Student: A phenylalanine in a loop of the target, a Rieske domain-containing protein from Bacillaceae, lies against our 68-residue minibinder.

The target sequence is: MIYSVCKTNDMKPGELKEIKVQGKRMVLCCTGESTFSAVSAICPHQAANLVDVKRLDGTIECLPNGQTGFVKCNEIIRCPRHGYEWDVNTGKALFQTDKLNIKSYKLEVEGEDVVIYM

The starting binder is: SNMTLKELRDETRRLKKAGDLKGANKLAQIVVKQAKENERGPDAFEYFQVLIMTKRVVKELLEKAANQ

In silico complex, binder last:
């Protein structure tokens, strides 16, 4: 089934909001100019509500040259209770990756519509 | 590198106070490695907390450098 959840210009990069689709609570994330992701709103570790996060963030990654870089800007959601981080495009946790993933929903931009497939 | 949790925390605080971005970059590499090595062990949460602390320090120092 296909659900239109917003227009592409309803959100700016870095913004997120809670949506509910078929009774499932999700965080809709604007990751860039007309790019979006949708993940579960519930932190799997302690059921914290990820919508209490004010804004998408990035993370620090170690680069091959021995320096660090700030990467994945607007692609990281961070749990407000314990600071766990997920890549919103994949639902994969950046720490304890094989244990703490969140559900990522299939999403497409179709014209001016952001749609979720369930 | 085999730094203890105490050494990692103390060094992170020192580097923040000194404003030492180069040192914070080096420490972040050590912390990322040790947190990954320990993510399934009994101290996983403690290493994770150090990882968060170090990442915040690096981000803060990067932002400070960008504003100068």
């Amino acid at each position: 089934m296909i659900y239109s959840v917003c227009k592409t210009n309803d959100m700016k990069p870095g913004e997120l909001k809670e949506i509910k689709v078929q009774g499932k609570r999700m965080v809709l994330c604007c990751t860039g100019e007309s790019t979006f992701s949708a993940v579960s709103a519930i932190c799997p570790h302690q059921a914290a509500n990820l919508v209490d996060v004010k804004r998408l963030d990035g993370t620090i990654e170690c680069l091959p040259n021995g320096q660090t870089g700030f990467v994945k800007c607007n692609e990281i959601i961070r749990c407000p209770r314990h600071g766990y981080e997920w890549d919103v495009n994949t639902g994969k946790a950046l720490f304890q990756t094989d244990k703490l993933n969140i559900k990522s929903y299939k999403l497409e931009v179709e014209g001016e519509d952001v749609v979720i497939y369930m | 590198s085999n730094m203890t949790l105490k050494e990692l925390r103390d060094e992170t605080r020192r580097l923040k106070k000194a404003g030492d971005l180069k040192g914070a970059n080096k420490l972040a590499q050590i912390v990322v490695k040790q947190a990954k090595e320990n993510e399934r062990g009994p101290d996983a949460f403690e290493y994770f907390q150090v990882l968060i602390m170090t990442k915040r320090v690096v981000k803060e120092l990067l932002e400070k450098a960008a504003n100068q």

How should I read the results?

Tutor: Every structure and binding effect here is computed, and none of these binders has been made or assayed. Each variant is compared with the incumbent, the best design so far.

Student: What does E39H do? The binder's loop residue Glu39 rests against that phenylalanine, target Phe95, and against Gln96, with hydrogen bonds to Gln96 involving both backbones.

Tutor: It ranks worse. The variant cannot be placed reliably on the target, so its contacts are unknown. Histidine may fit this loop junction less well than glutamate.

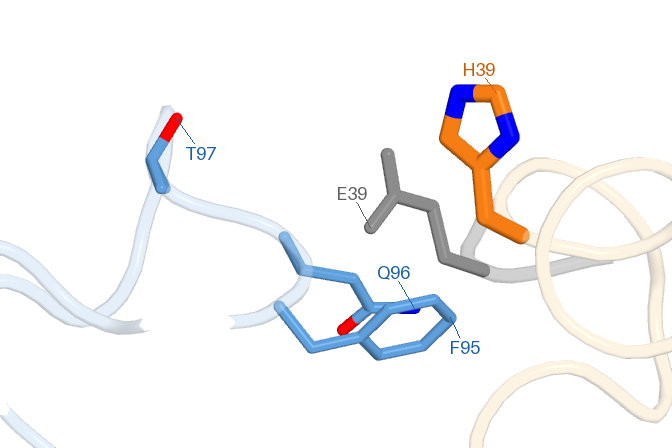
E39H near target Phe95, Gln96 and Thr97, with the old side chain gray, the new one orange and target residues blue. These views use one predicted model apiece and draw its polar contacts as dashes; a bond that most other predictions lack is treated as absent in the text.

Student: And F45Y, in the binder's third helix, where Phe45 leans on target His82?

Tutor: It is predicted to be neutral, so phenylalanine stays. Tyrosine only grazes target His82 and Tyr84, and its hydroxyl seems to add nothing.

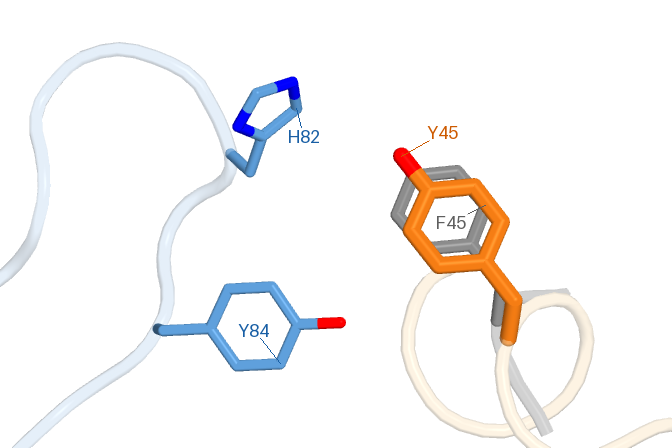
F45Y with target His82 and Tyr84.

Student: Ala28, in the binder's second helix, just brushes target Cys62 and Thr68. What about A28K?

Tutor: The calculation disfavors it and finds no dependable binding arrangement. A positive charge may be unwelcome here, though no contacts are available to confirm that.

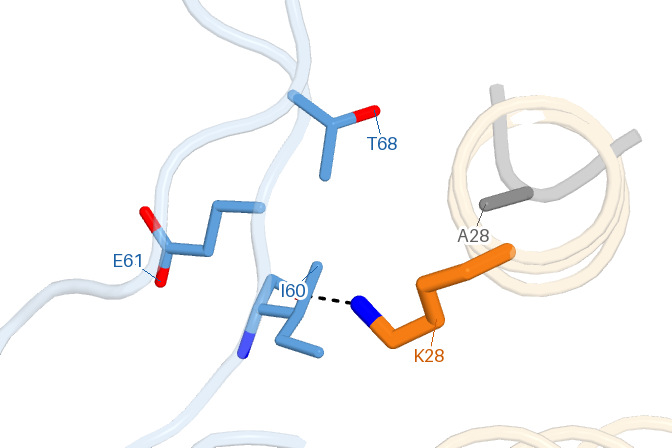
A28K with target Ile60, Glu61 and Thr68.

Student: How does E39M fare, in place of the glutamate touching target Phe95 and Gln96?

Tutor: It is expected to hurt, and the docking is again uncertain. Methionine is long and flexible like glutamate, so reach alone seems insufficient.

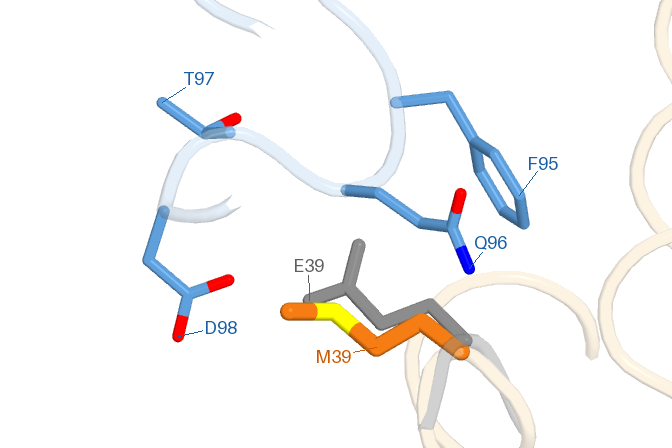
E39M, laid onto the earlier design's pose, with target Phe95, Gln96, Thr97 and Asp98.

Student: What about reversing the charge at that same contact with E39R?

Tutor: That ranks worse too, with no trustworthy placement. Although target Asp98 is nearby, a positive side chain does not appear to substitute for glutamate.

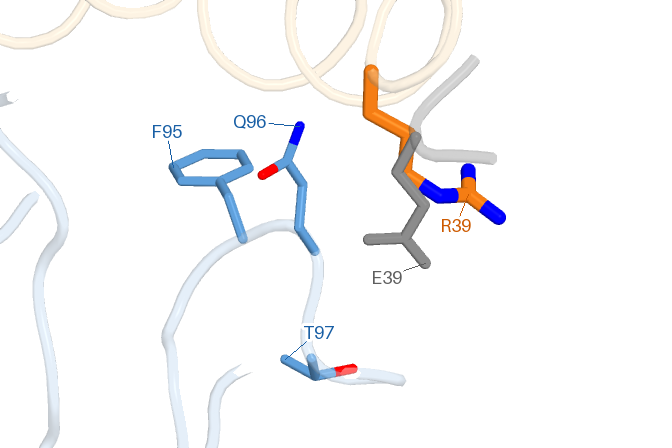
E39R with target Phe95, Gln96 and Thr97.

Student: Leu62, in the binder's third helix, makes only faint contact with target Ile60 and Phe70. What does L62H do?

Tutor: It ranks much better and becomes the incumbent. Histidine hydrogen-bonds to both the backbone and side chain of target Thr68. Binder Asn25 also gains contact with target Gln67, and binder Val58 with Thr68. The likely benefit is that a loosely placed hydrophobic group gives way to one that can pair with the strand's polar atoms.

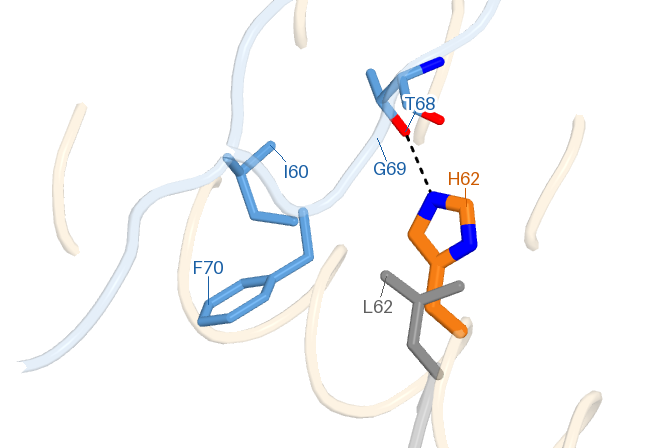
L62H with target Ile60, Thr68, Gly69 and Phe70.

Student: In the same helix, Ile52 skims target His82 and Gly83. How about I52Q?

Tutor: It is predicted to be strongly deleterious. Glutamine hydrogen-bonds to the backbone of target Gly83, but binder Phe45 loses target His82, and binder Lys59 loses target Ile60. Binder His62 gains contact with target Phe70 while losing its Thr68 backbone bond. The new bond may come at the cost of shifting the helix.

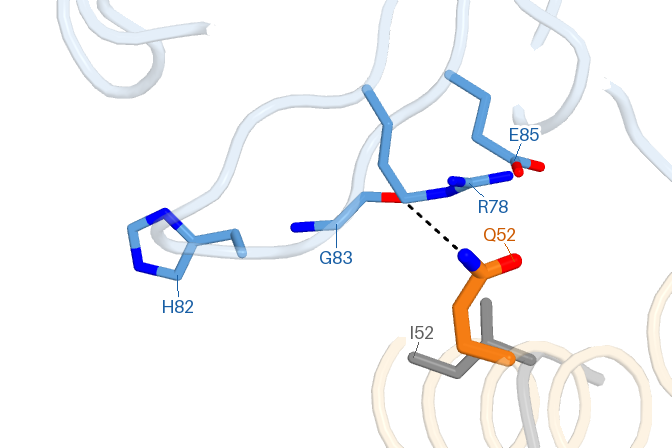
I52Q with target Arg78, His82, Gly83 and Glu85.

Student: Binder Gln29, in the second helix, touches target Cys62 and hydrogen-bonds to the backbones of Gly66 and Gln67. What happens with Q29L?

Tutor: It ranks much worse. Leucine contacts target Cys62, Gly66, Gln67 and Thr68, but its side chain cannot hydrogen-bond. Binder Asn25 also loses its packing against Gln67 and Thr68, and binder Val58 against Thr68. This stretch of target backbone probably needs a polar partner.

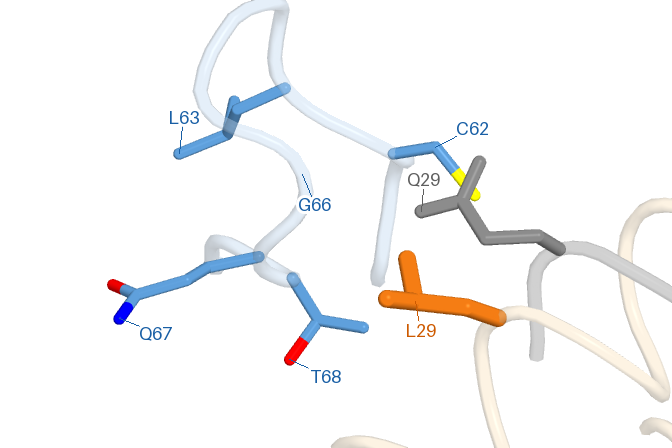
Q29L with target Cys62, Leu63, Gly66, Gln67 and Thr68.

Student: And A28Q, at the binder alanine lying lightly beside target Cys62 and Thr68?

Tutor: The ranking is about the same, so alanine stays. Glutamine settles against Thr68 to no evident advantage. Since it fits, length alone is unlikely to explain the lysine result.

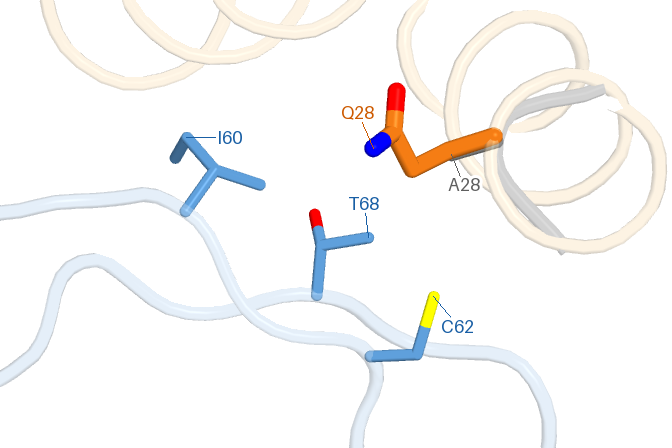
A28Q with target Ile60, Cys62 and Thr68.

Student: In the incumbent, third-helix Lys59 lies across target Ile60 and Phe70. What about K59I?

Tutor: The calculation strongly disfavors it. Isoleucine keeps Phe70 but loses Ile60, and binder His62 loses its bond to the target Thr68 backbone. A short, branched side chain probably cannot span this surface, and it removes a positive charge near target Asp57.

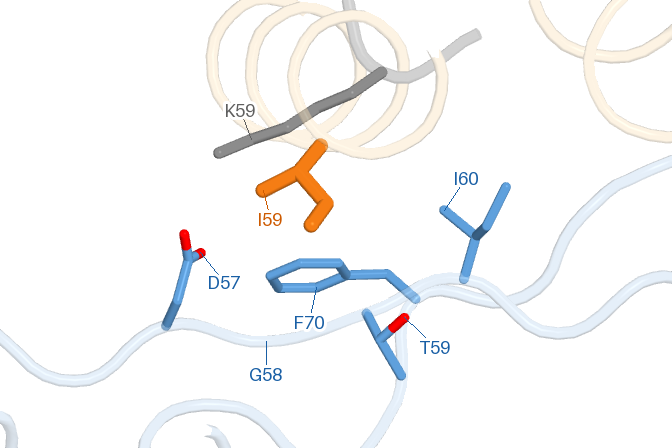
K59I with target Asp57, Gly58, Thr59, Ile60 and Phe70.

Student: And K59R, replacing that same lysine over target Ile60 and Phe70?

Tutor: It is expected to help and is carried forward. Arginine keeps both contacts and forms a salt bridge with target Asp57. Its long stem and charged tip seem to suit a hydrophobic patch bordered by an acid, despite the like charge of target Arg78 nearby.

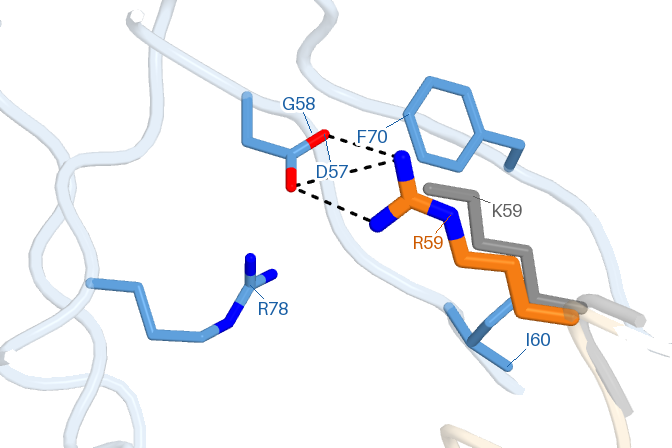
K59R with target Asp57, Gly58, Ile60, Phe70 and Arg78.

Student: Binder His62 hydrogen-bonds to the side chain and backbone of target Thr68. What does H62R do?

Tutor: It ranks better, giving a new incumbent with arginines at 59 and 62. Arg62 gives up the side-chain bond, keeps the backbone bond and lies against target Gly69. Histidine and arginine share that backbone bond, which suggests it is what they offer over leucine.

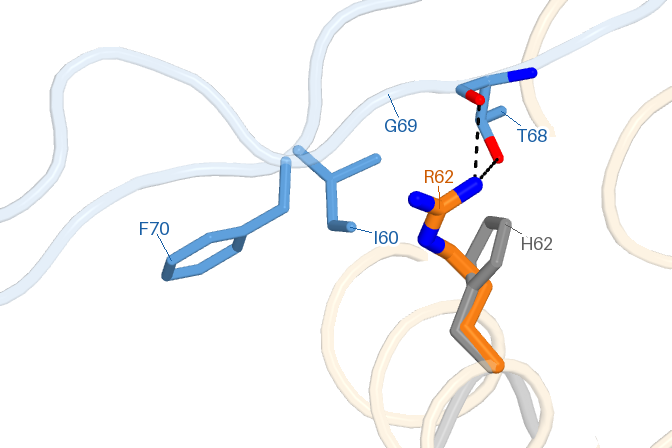
H62R with target Ile60, Thr68, Gly69 and Phe70.

Student: Phe48, in the binder's third helix, nestles against target Gly83, Tyr84 and Phe95. How does F48I fare?

Tutor: It is predicted to be deleterious. Isoleucine touches target Tyr84, Phe95 and Gln96, while binder Leu51 gains Phe95 and binder Ile52 gains Gly83. However, binder Glu39 loses its Phe95 contact and its Gln96 hydrogen bonds. The broad ring may hold this aromatic patch in a shape that suits the binder's loop.

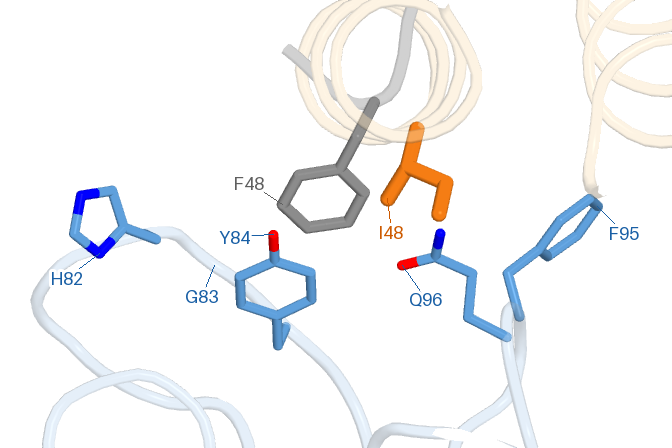
F48I with target His82, Gly83, Tyr84, Phe95 and Gln96.

Student: Nearby, binder Ala44 hardly reaches target Phe95 and Gln96. What about A44V?

Tutor: The calculation is indifferent, and alanine stays. Valine meets both residues, and binder Leu51 gains Phe95. But binder Glu39 loses its bond to the Gln96 backbone, while binder Asn25 and Phe45 lose target Gln67 and Tyr84, respectively. Gains and losses may cancel.

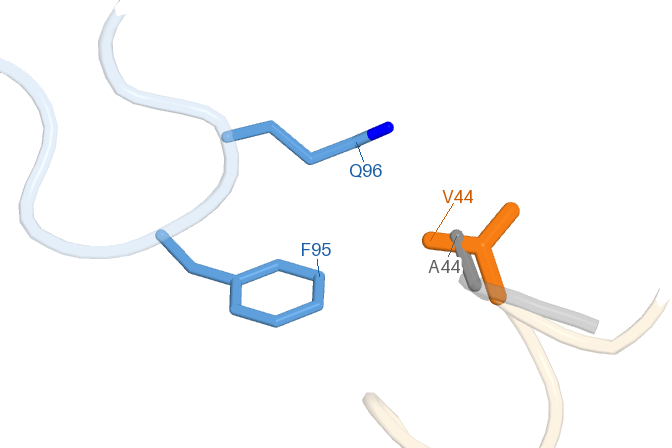
A44V with target Phe95 and Gln96.

Student: Binder Gln29 now touches target Cys62 and Gly66 and bonds to the Gln67 backbone. What does Q29M do?

Tutor: It is expected to hurt. Methionine preserves the Cys62 and Gly66 contacts but not the hydrogen bond. As with leucine, the missing amide is the likely cause.

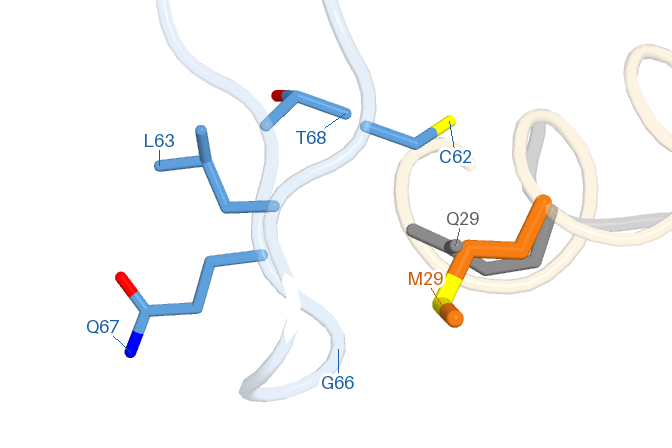
Q29M with target Cys62, Leu63, Gly66, Gln67 and Thr68.

Student: And E39D, shortening the binder glutamate that touches target Phe95 and bonds to Gln96?

Tutor: It ranks worse. Aspartate only grazes target Gln96 and Thr97. Binder Arg40 loses its salt bridge to target Asp98, and binder Phe45 loses target Tyr84. New contacts from binder Ala35 and Leu51 to Phe95, and a bond from binder Gln49 to the target His82 backbone, do not compensate. Taken together, the mutations here suggest a need for both glutamate's length and its acidic tip.

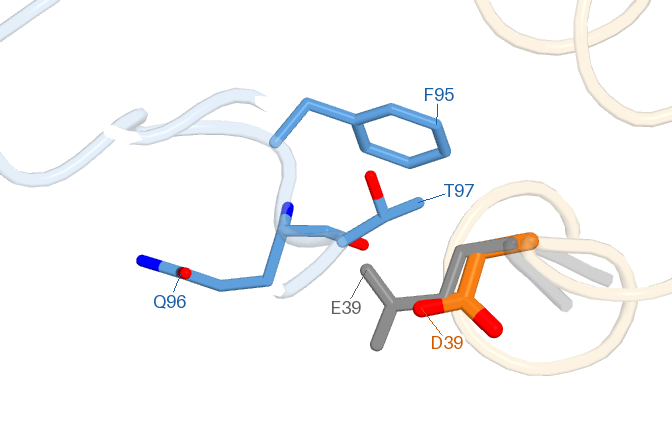
E39D with target Phe95, Gln96 and Thr97.

Student: Ala35, in the binder's second helix, has slight contact with target Phe95. How about A35F?

Tutor: It is expected to hurt badly. The new ring meets Phe95, as does binder Leu51, but binder Glu39 loses its hold on both Phe95 and Gln96. The added bulk probably displaces the loop contact.

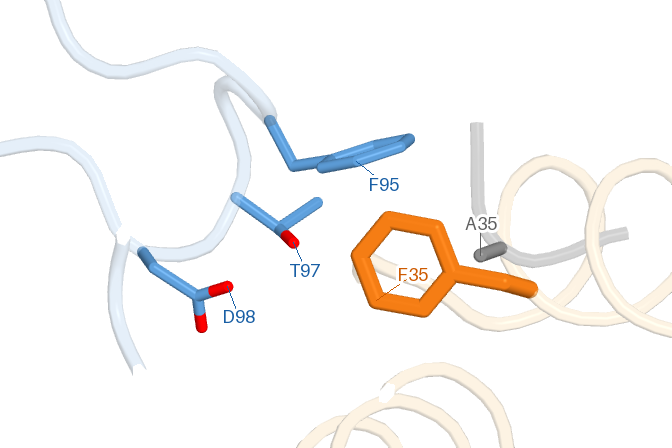
A35F with target Phe95, Thr97 and Asp98.

Student: What about A28L, where the binder's alanine brushes target Cys62 and Thr68?

Tutor: It is predicted to be neutral and is not kept. Leucine rests on Cys62, while binder Asn25 loses target Gln67. This position seems to tolerate larger uncharged residues without profiting from them.

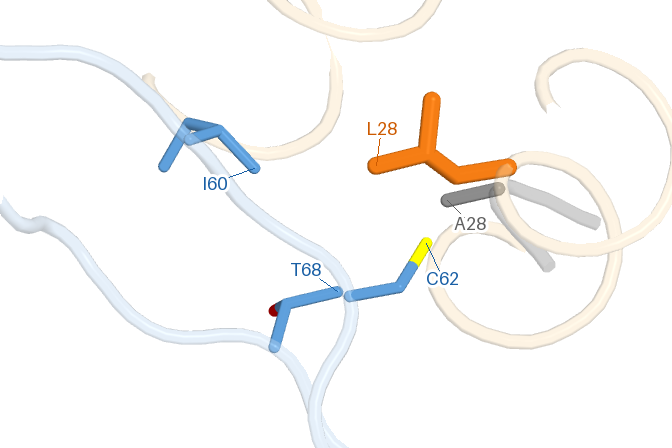
A28L with target Ile60, Cys62 and Thr68.

Student: Asn25, in the binder's second helix, touches target Gln67 and Thr68 and hydrogen-bonds to Thr68. What does N25E do?

Tutor: It ranks much worse. Glutamate scarcely contacts Thr68. Binder Gln29 gains Thr68 but loses target Cys62 and its Gln67 backbone bond. Farther off, binder Arg59 meets target Arg78, and binder Phe45 loses target His82. A longer, charged side chain with no hydrogen-bond donor probably unsettles the polar network.

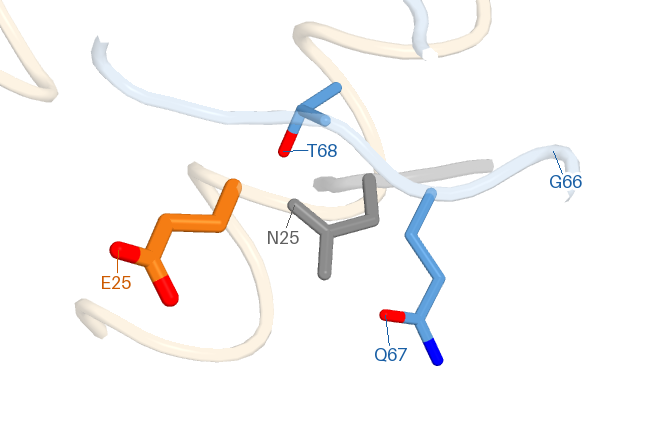
N25E with target Gly66, Gln67 and Thr68.

Student: Which design comes out best overall?

Tutor: The one carrying K59R/L62R, with position 62 reached by way of histidine. It ranks much better than the start, and its interface is predicted with confidence.

Its sequence is: SNMTLKELRDETRRLKKAGDLKGANKLAQIVVKQAKENERGPDAFEYFQVLIMTKRVVRELREKAANQ

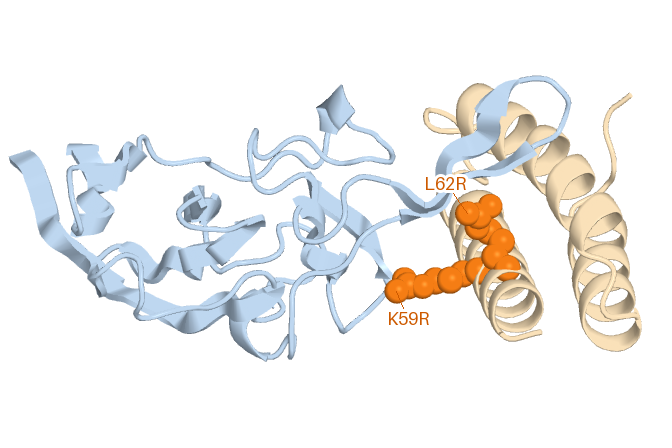
The final complex, with the target pale blue, the binder pale orange and side chains that differ from the start as orange spheres.

Student: So what does this target want from a binder?

Tutor: Along the target's Gly66 to Gly69 stretch, the predictions favor hydrogen-bonding side chains: binder Asn25, Gln29 and Arg62. Over target Ile60 and Phe70 they favor a long positive residue, Arg59, that reaches Asp57. At target Tyr84 and Phe95 they favor the binder's aromatic Phe48, with Glu39 holding Gln96.

The modelled interface also includes salt bridges from binder Arg40 to target Asp98 and binder Lys55 to target Glu85, plus hydrophobic contacts from binder Val32, Phe45 and Val58. Of these, only Phe45 is varied, and it tolerates tyrosine.

The predictions disfavor replacing Glu39, hydrophobic residues at 29, lysine at 28, glutamate at 25, a bulky ring at 35, glutamine at 52, and isoleucine at 48 or 59. Extra contact tends to bring no predicted gain when it costs an existing hydrogen bond.